The target is shikimate kinase from Bacillota.

Target sequence: MKKENIVLIGMPGVGKSTIGVVLAKVLGYEFIDADLLIQKAEGKLLREIIEEKGTDGFIEVENRVNSQIRTTHSVIATGGSVVYGKEAMEHLGSIGTIVYLKQNLKPLERRLRNIKGRGVVLKPGQTLAGLYKERVVLYEKYADIIVDEYKLNVEQTLDAVLQALKEKNGTEKAEDE

Starting binder sequence: MKYYRFKDAKDLLIKLIEQIVLEDGGISEEFVEKYKKKFEKVDFSSYKELLKAIEEFSEEFDAEFDDYDEEFEEEEEQ

Predicted complex (target, then binder):
Amino acid sequence: MKKENIVLIGMPGVGKSTIGVVLAKVLGYEFIDADLLIQKAEGKLLREIIEEKGTDGFIEVENRVNSQIRTTHSVIATGGSVVYGKEAMEHLGSIGTIVYLKQNLKPLERRLRNIKGRGVVLKPGQTLAGLYKERVVLYEKYADIIVDEYKLNVEQTLDAVLQALKEKNGTEKAEDE
Amino acid sequence: MKYYRFKDAKDLLIKLIEQIVLEDGGISEEFVEKYKKKFEKVDFSSYKELLKAIEEFSEEFDAEFDDYDEEFEEEEEQ
Repeated sequence: MKKENIVLIGMPGVGKSTIGVVLAKVLGYEFIDADLLIQKAEGKLLREIIEEKGTDGFIEVENRVNSQIRTTHSVIATGGSVVYGKEAMEHLGSIGTIVYLKQNLKPLERRLRNIKGRGVVLKPGQTLAGLYKERVVLYEKYADIIVDEYKLNVEQTLDAVLQALKEKNGTEKAEDE
Repeated sequence: MKYYRFKDAKDLLIKLIEQIVLEDGGISEEFVEKYKKKFEKVDFSSYKELLKAIEEFSEEFDAEFDDYDEEFEEEEEQ
């Protein structure tokens, strides 16, 4: 594979990190959680960063930290707001294949019913539906691969990601040979 | 730049659960402790055991927020 990393993007929820860990194990890759890198770089929890700098300030930190990731043979799980950072997304796309783990709004609303307890950051007056509409445009813009999780369990989602990566790798391998 | 490199998926999953869920609230401390203990028992040298543990976590995590499994099955967008 010419691009040696796999980058997972998508709305917040249980999936990017759990799928990412298993995907990394299956491929023999390392696993990187970009949100943990942000916490390490700032010496603070994500919540503390948001409290001090606001959501826009957090997005600036997220953009910078993700732009500085240098690695190979890694699955990189990103935060849901990484797509607001143009520099981060350009860098991640240059070092890896960007995979959008897509879920429809209705299942997400059920999973995120307790938004305060889930740590989903909403701007004043913003609904989850509004956030979804805004972000889906960006996820689809940056994605190299879209995997629809609708009615898939973890194993089925993993298989779909692996199949999509195999198809993309086959195309790139034919070009190189 | 310094990356956190986990040696196994169990360590990563436990740390992600502790950091993300507890800091954001909404998931009981009892739920977190239950899964922290469960993952300590999982043999992460086995791909099948790891996948099974993650599927069980995902199902129970979703059920923590639902009274029943809706699937939801209907809801056709046509």

Every structure and binding outcome described here is computed, and none is measured.

Can a design that changes binder leucine 51 to methionine out-bind the starting one?

Prediction: No, it ties. Neither binder settles into a reliable pose, so contacts cannot show what this third-helix position does. The starting sequence remains the working design.

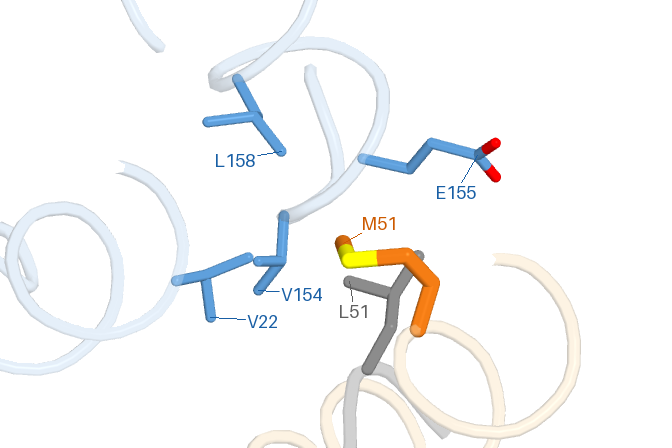
Leucine 51 to methionine, with the old side chain gray, the new one orange, and target Val22, Val154, Glu155 and Leu158 blue. Only one of the repeated predictions is pictured each time, with dashes for its possible hydrogen bonds; some don't hold up in repeat predictions, and the text doesn't count them.

What verdict would you give tyrosine 4 to asparagine, glutamate 55 to alanine and phenylalanine 57 to methionine, made together?

Prediction: Unfavourable; modelled binding goes down. The binder gives up a ring in its opening loop, plus a charge and a ring in its third helix. With no trustworthy pose, the loss cannot be traced to any one replacement, and all are dropped.

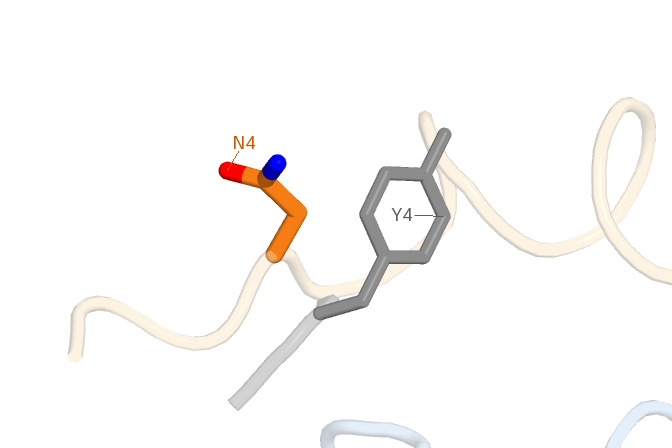
Tyrosine 4 to asparagine, with the old binder laid onto the new pose and no target residue near enough to draw.

Do tyrosine 4 to methionine and phenylalanine 65 to leucine make the binder–target association less stable?

Prediction: No, computed stability is about the same. Both positions trade aromatic rings for aliphatic side chains, but the binder's placement is still too uncertain to interpret. Neither replacement is kept.

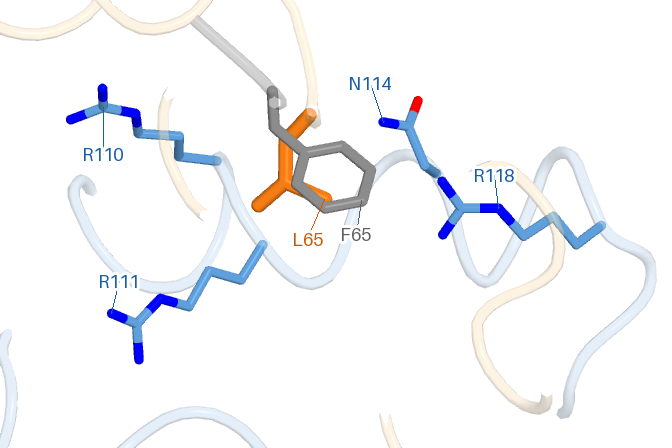
Phenylalanine 65 to leucine, near target Arg110, Arg111, Asn114 and Arg118.

Could you help me understand how glycine 25 to aspartate affects recognition of the target?

Prediction: Recognition looks essentially the same in the model. Adding a charge to the loop after the binder's first helix leaves the pose unresolved, and the working design keeps its glycine.

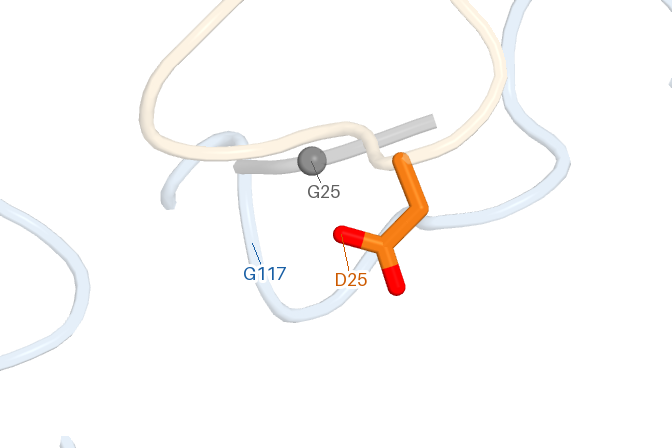
Glycine 25 to aspartate, near target Gly117.

Is it true, as my colleague thinks, that leucine 12 to alanine with phenylalanine 72 to tyrosine weakens binding?

Prediction: No, this design is expected to bind more strongly, and it becomes the working design. A definite pose now appears, with Ala12 in the binder's first helix resting against target Val21, while binder Tyr72 only grazes target Tyr150. A smaller residue 12 may let the helix sit closer, although the two replacements are not tested separately.

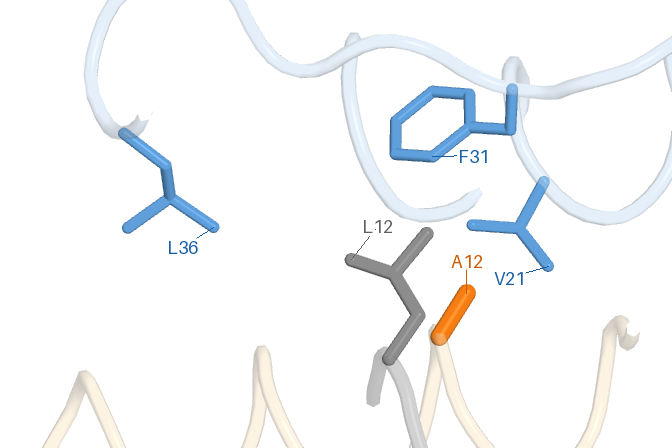
Leucine 12 to alanine, beside target Val21, Phe31 and Leu36.

Can the leucine 51 to valine variant out-bind the working design?

Prediction: No, the two tie in the model. Binder Leu51 lies against target Glu155, and valine touches both Glu155 and Val154. Elsewhere, binder Leu22 meets target Leu45. These added contacts bring no clear benefit, so leucine stays.

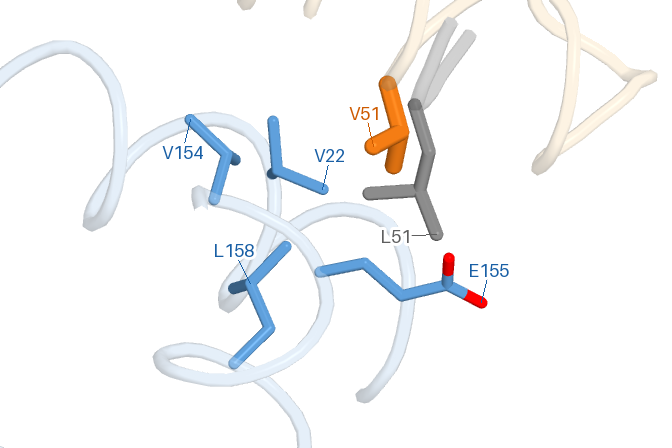
Leucine 51 to valine, among target Val22, Val154, Glu155 and Leu158.

How would you judge serine 58 to histidine for binding the target?

Prediction: Very favourable; predicted binding rises sharply. Ser58, in the binder's third helix, scarcely reaches target Val154, whereas histidine packs against it and hydrogen-bonds to target Thr18. Binder Leu13 and Phe57 also gain contact with Thr18, and binder Leu51 with target Val22, though binder Phe61 leaves target Ile115. The larger side chain probably fills a gap and helps seat both helices. His58 is carried forward.

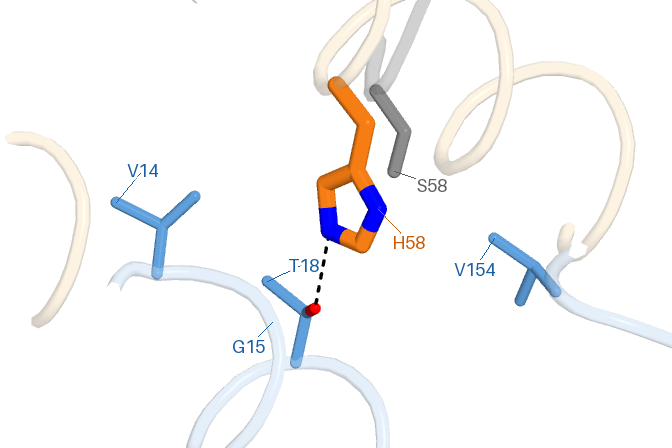
Serine 58 to histidine, with target Val14, Gly15, Thr18 and Val154.

Is the association less stable after leucine 22 to histidine, phenylalanine 61 to arginine and phenylalanine 65 to leucine?

Prediction: Yes, it is computed to be far less stable. Binder residue 22 loses its backbone hydrogen bond to target Arg47. Binder Phe61 lies on target Val14 and Arg118, while its arginine replacement puts a positive charge near target Arg111. Binder residue 65 shifts from target Asn114 to Arg111. Charge repulsion and the lost bond are plausible causes, but their shares are unknown. The set is discarded.

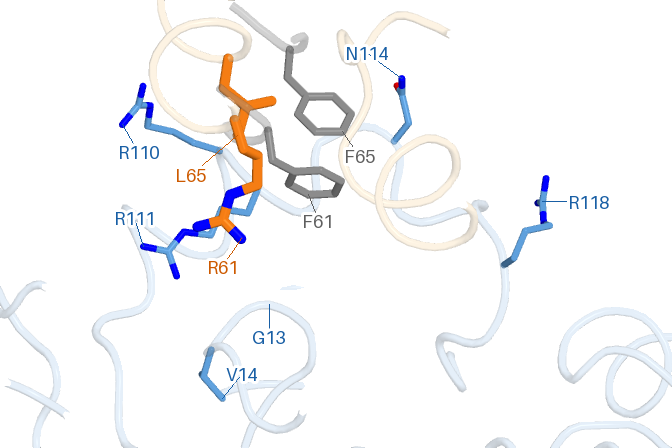
Phenylalanine 65 to leucine and phenylalanine 61 to arginine, near target Val14, Arg110, Arg111, Asn114 and Arg118.

I wonder what aspartate 69 to isoleucine does to recognition of the target?

Prediction: Modelled recognition suffers badly. Binder Asp69 forms a salt bridge with target Arg113, whereas isoleucine finds no lasting partner. The binder's opening loop also loses contacts with target Glu30, Phe31 and Ile32. A greasy side chain seems poorly suited to this charged patch, and it is not adopted.

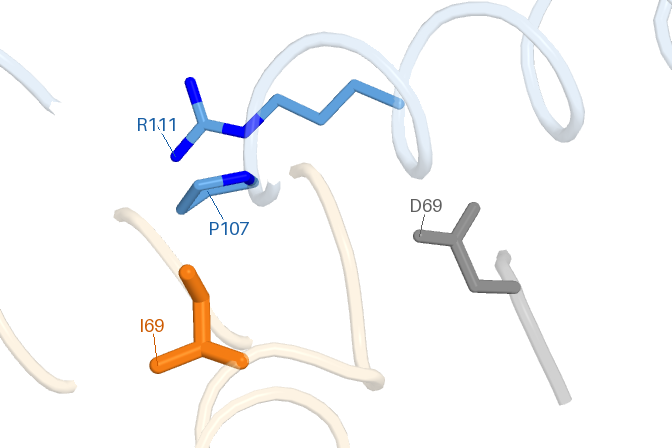
Aspartate 69 to isoleucine, with the old binder laid onto the new pose, near target Pro107 and Arg111.

My colleague expects poorer binding from alanine 9 to methionine with leucine 50 to isoleucine. Do you agree?

Prediction: Yes, predicted binding is much poorer. Binder Met9 keeps alanine's contact with target Lys25 and adds Val21, but binder Ile50 only brushes target Val22, where leucine packs. The opening loop trades contacts at target residues 30 to 32 for Val65, Gln68 and Ile69. Extra bulk at 9 or altered branching at 50 could disturb the fit, and neither is kept.

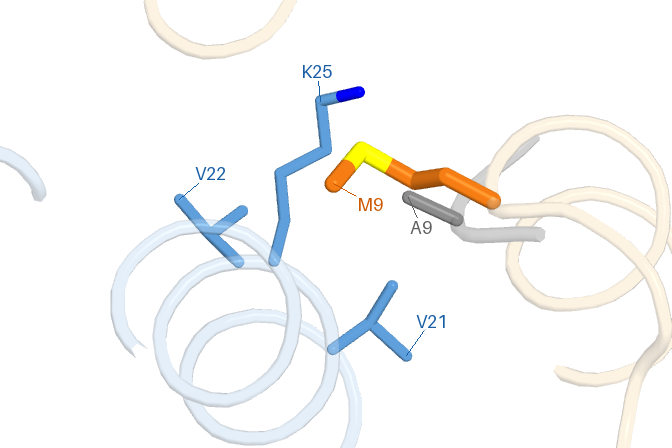
Alanine 9 to methionine, beside target Val21, Val22 and Lys25.

Can a design combining glycine 25 to proline, phenylalanine 61 to tyrosine and aspartate 69 to asparagine out-bind the working design?

Prediction: Yes, in the model it can, and all three are carried forward. Binder Pro25 gains contact with target Gly117 and may stiffen its loop. Binder Tyr61 stays on target Val14 but leaves Arg118, while binder Phe65 picks up target Arg111. Binder Asn69 gives up the salt bridge to target Arg113, so that bridge is dispensable in this combination. No single replacement can claim the gain.

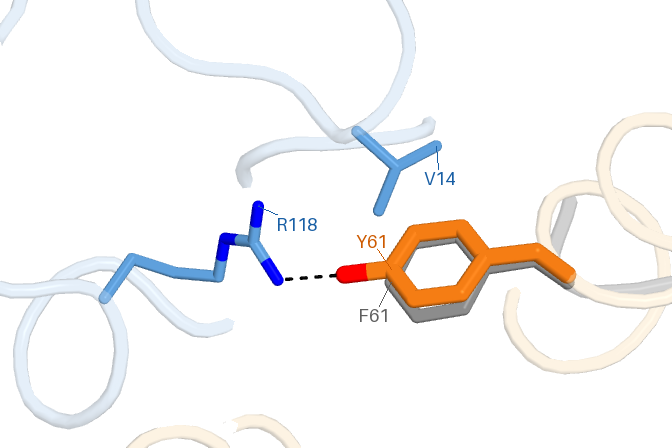
Phenylalanine 61 to tyrosine, with target Val14 and Arg118.

What is your verdict on tyrosine 4 to threonine, leucine 51 to phenylalanine and tyrosine 68 to histidine?

Prediction: Neutral; computed binding is flat. Binder Thr4 retains target Leu37 and Lys40 but loses Leu36 and the backbone hydrogen bond with Asp33. Binder Phe51 spreads from target Glu155 onto Val22, Val154 and Leu158, and binder residue 68 loses a faint touch on target Asn114. Gains and losses may cancel, and the working design is unchanged.

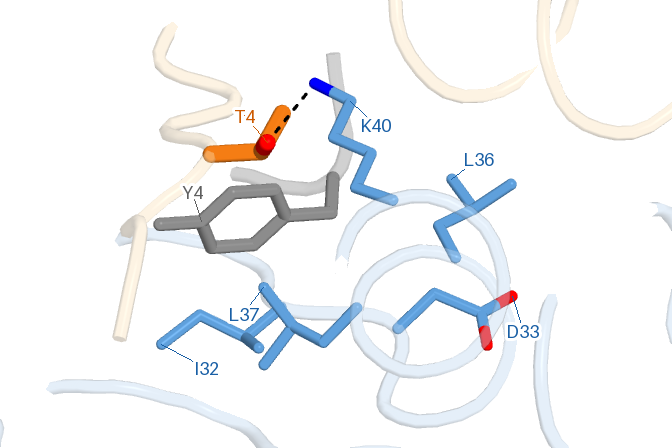
Tyrosine 4 to threonine, near target Ile32, Asp33, Leu36, Leu37 and Lys40.

Does glutamine 19 to isoleucine destabilise the association?

Prediction: Yes, the modelled complex is much less stable. Gln19, in the binder's first helix, rests on target Leu36, while isoleucine merely skims Asp33, Leu36 and Gln39. The pose shifts, and binder Phe6 loses its backbone pairing with target Phe31. A branched, nonpolar side chain appears to fit this partly polar site poorly, so glutamine stays.

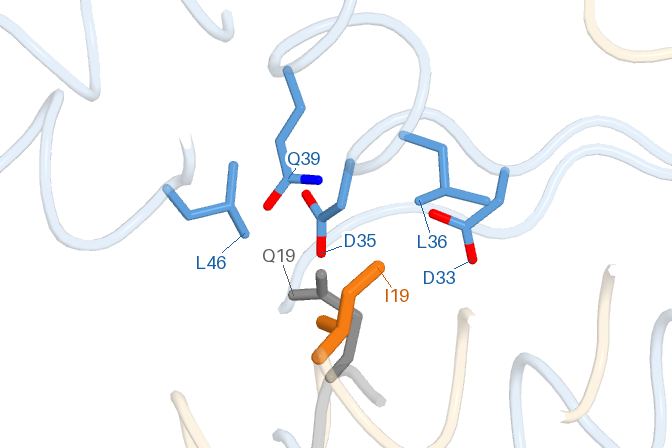
Glutamine 19 to isoleucine, with the old binder laid onto the new pose, near target Asp33, Asp35, Leu36, Gln39 and Leu46.

Could you explain the effect of histidine 58 to leucine on recognition?

Prediction: Recognition is expected to be essentially the same. Binder Leu58 sits against target Gly15, in place of histidine's hydrogen bond to Thr18 and packing on Val154. Binder Ile54 takes over from Phe57 on target Thr18. This suggests that histidine's advantage over serine owes more to filling space than to hydrogen bonding. The working design retains His58.

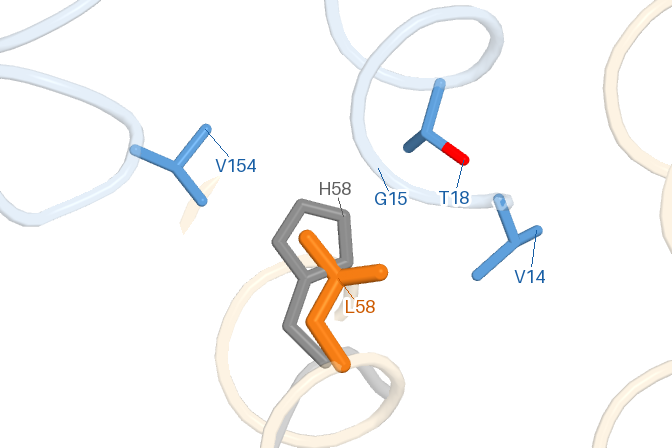
Histidine 58 to leucine, with target Val14, Gly15, Thr18 and Val154.

Would you share my colleague's view that isoleucine 20 to phenylalanine, histidine 58 to leucine and phenylalanine 65 to glutamine together weaken binding?

Prediction: Yes, computed binding is weaker. Binder Phe20 and Leu58 both press on target Val14, and binder Gln65 swaps packing on target Arg111 for glancing contacts with Arg110, Arg111 and Arg118. The opening loop loosens too. Since Leu58 alone is neutral, suspicion falls on the other replacements or on the combination, and none is kept.

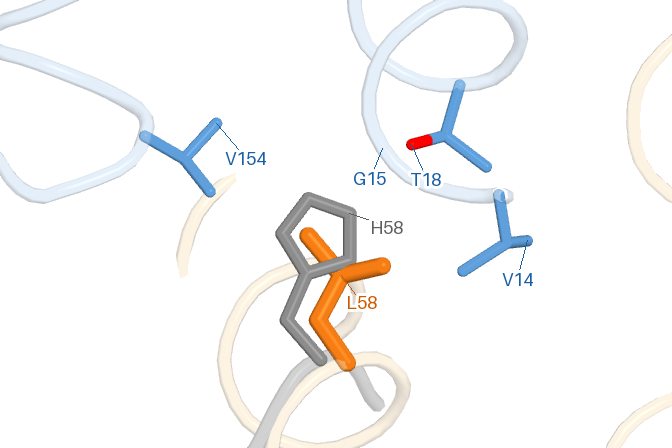
Histidine 58 to leucine in the combined design, beside target Val14, Gly15, Thr18 and Val154.

Can leucine 16 to methionine, aspartate 62 to asparagine and glutamate 73 to arginine together beat the working design?

Prediction: No, this design falls short in predicted binding and is set aside. Binder Leu16 nestles against target Ser17, Phe31 and Asp33, whereas methionine makes only light contacts. Binder residues 62 and 73 lose their slight touches on target Arg111 and Arg113. Looser packing and less negative charge near these arginines could both contribute.

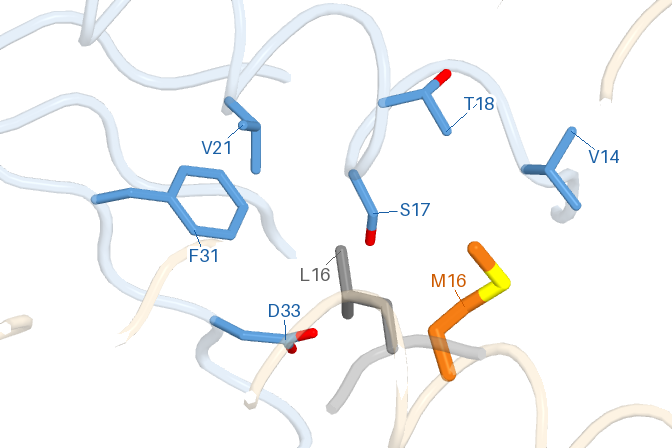
Leucine 16 to methionine, among target Val14, Ser17, Thr18, Val21, Phe31 and Asp33.

What verdict would you give glutamine 19 to asparagine?

Prediction: Favourable; modelled binding goes up, and the replacement is kept. Binder Asn19 preserves the packing on target Leu36 and adds a hydrogen bond to target Gln39. Binder Tyr3 also settles onto both residues and hydrogen-bonds to Gln39. The shorter amide seems to place its polar group well, offering a bond that isoleucine's side chain cannot make.

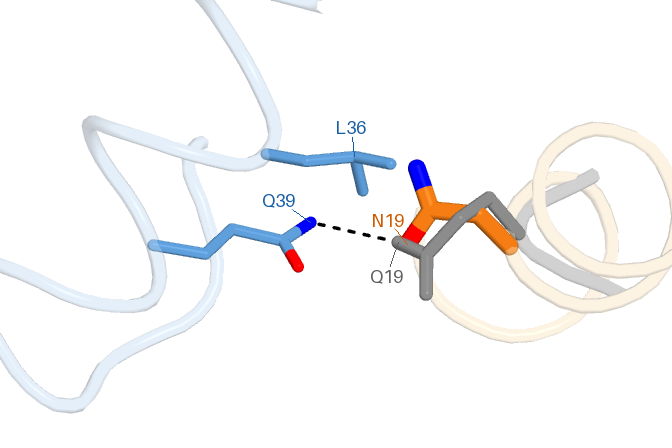
Glutamine 19 to asparagine, with target Leu36 and Gln39.

This last design is the best overall, with a confidently modelled interface and far stronger predicted binding than the start. It carries Ala12, Asn19, Pro25, His58, Tyr61, Asn69 and Tyr72.

Final binder sequence: MKYYRFKDAKDALIKLIENIVLEDPGISEEFVEKYKKKFEKVDFSSYKELLKAIEEFHEEYDAEFDDYNEEYEEEEEQ

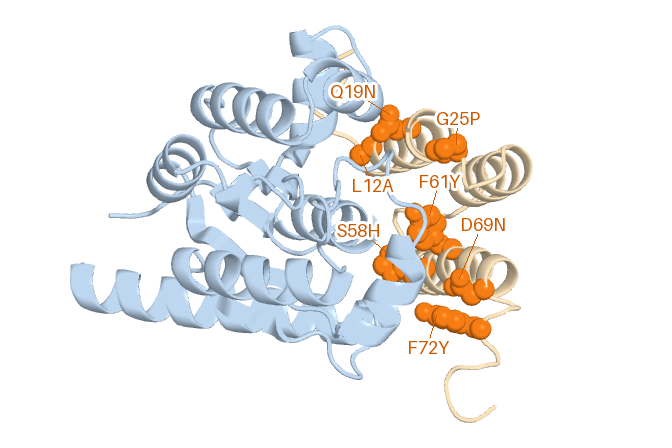
The whole final complex, with the target pale blue, the binder pale orange and the side chains that differ from the start as orange spheres.

Against this target, the predictions favour a binder that lays two helices and a loop on the surface. In the opening loop, binder Tyr4 and Phe6 pair their backbones with target Asp33 and Phe31, and several weaker designs lose the Phe31 pairing. In the first helix, they favour a short polar amide at 19, facing target Gln39. Small residues at 9 and 12 and leucine at 16 also look preferable, though that evidence comes from combined replacements.

In the binder's third helix, the predictions favour hydrophobic side chains at 50, 51, 54 and 57, over target Thr18, Val22, Val154 and Leu158, with 51 tolerating several sizes. Position 58 benefits from more bulk than serine, and either histidine or leucine serves. Aromatic rings at 61 and 65 accompany the best designs, while binder Asp24, Asp62, Asp66 and Asn69 meet target Arg118, Arg111, Arg110 and Arg113 respectively in the final model. The predictions argue against isoleucine at binder position 19 or 69 and, less certainly, against added bulk at 9 or positive charge facing the target's arginines.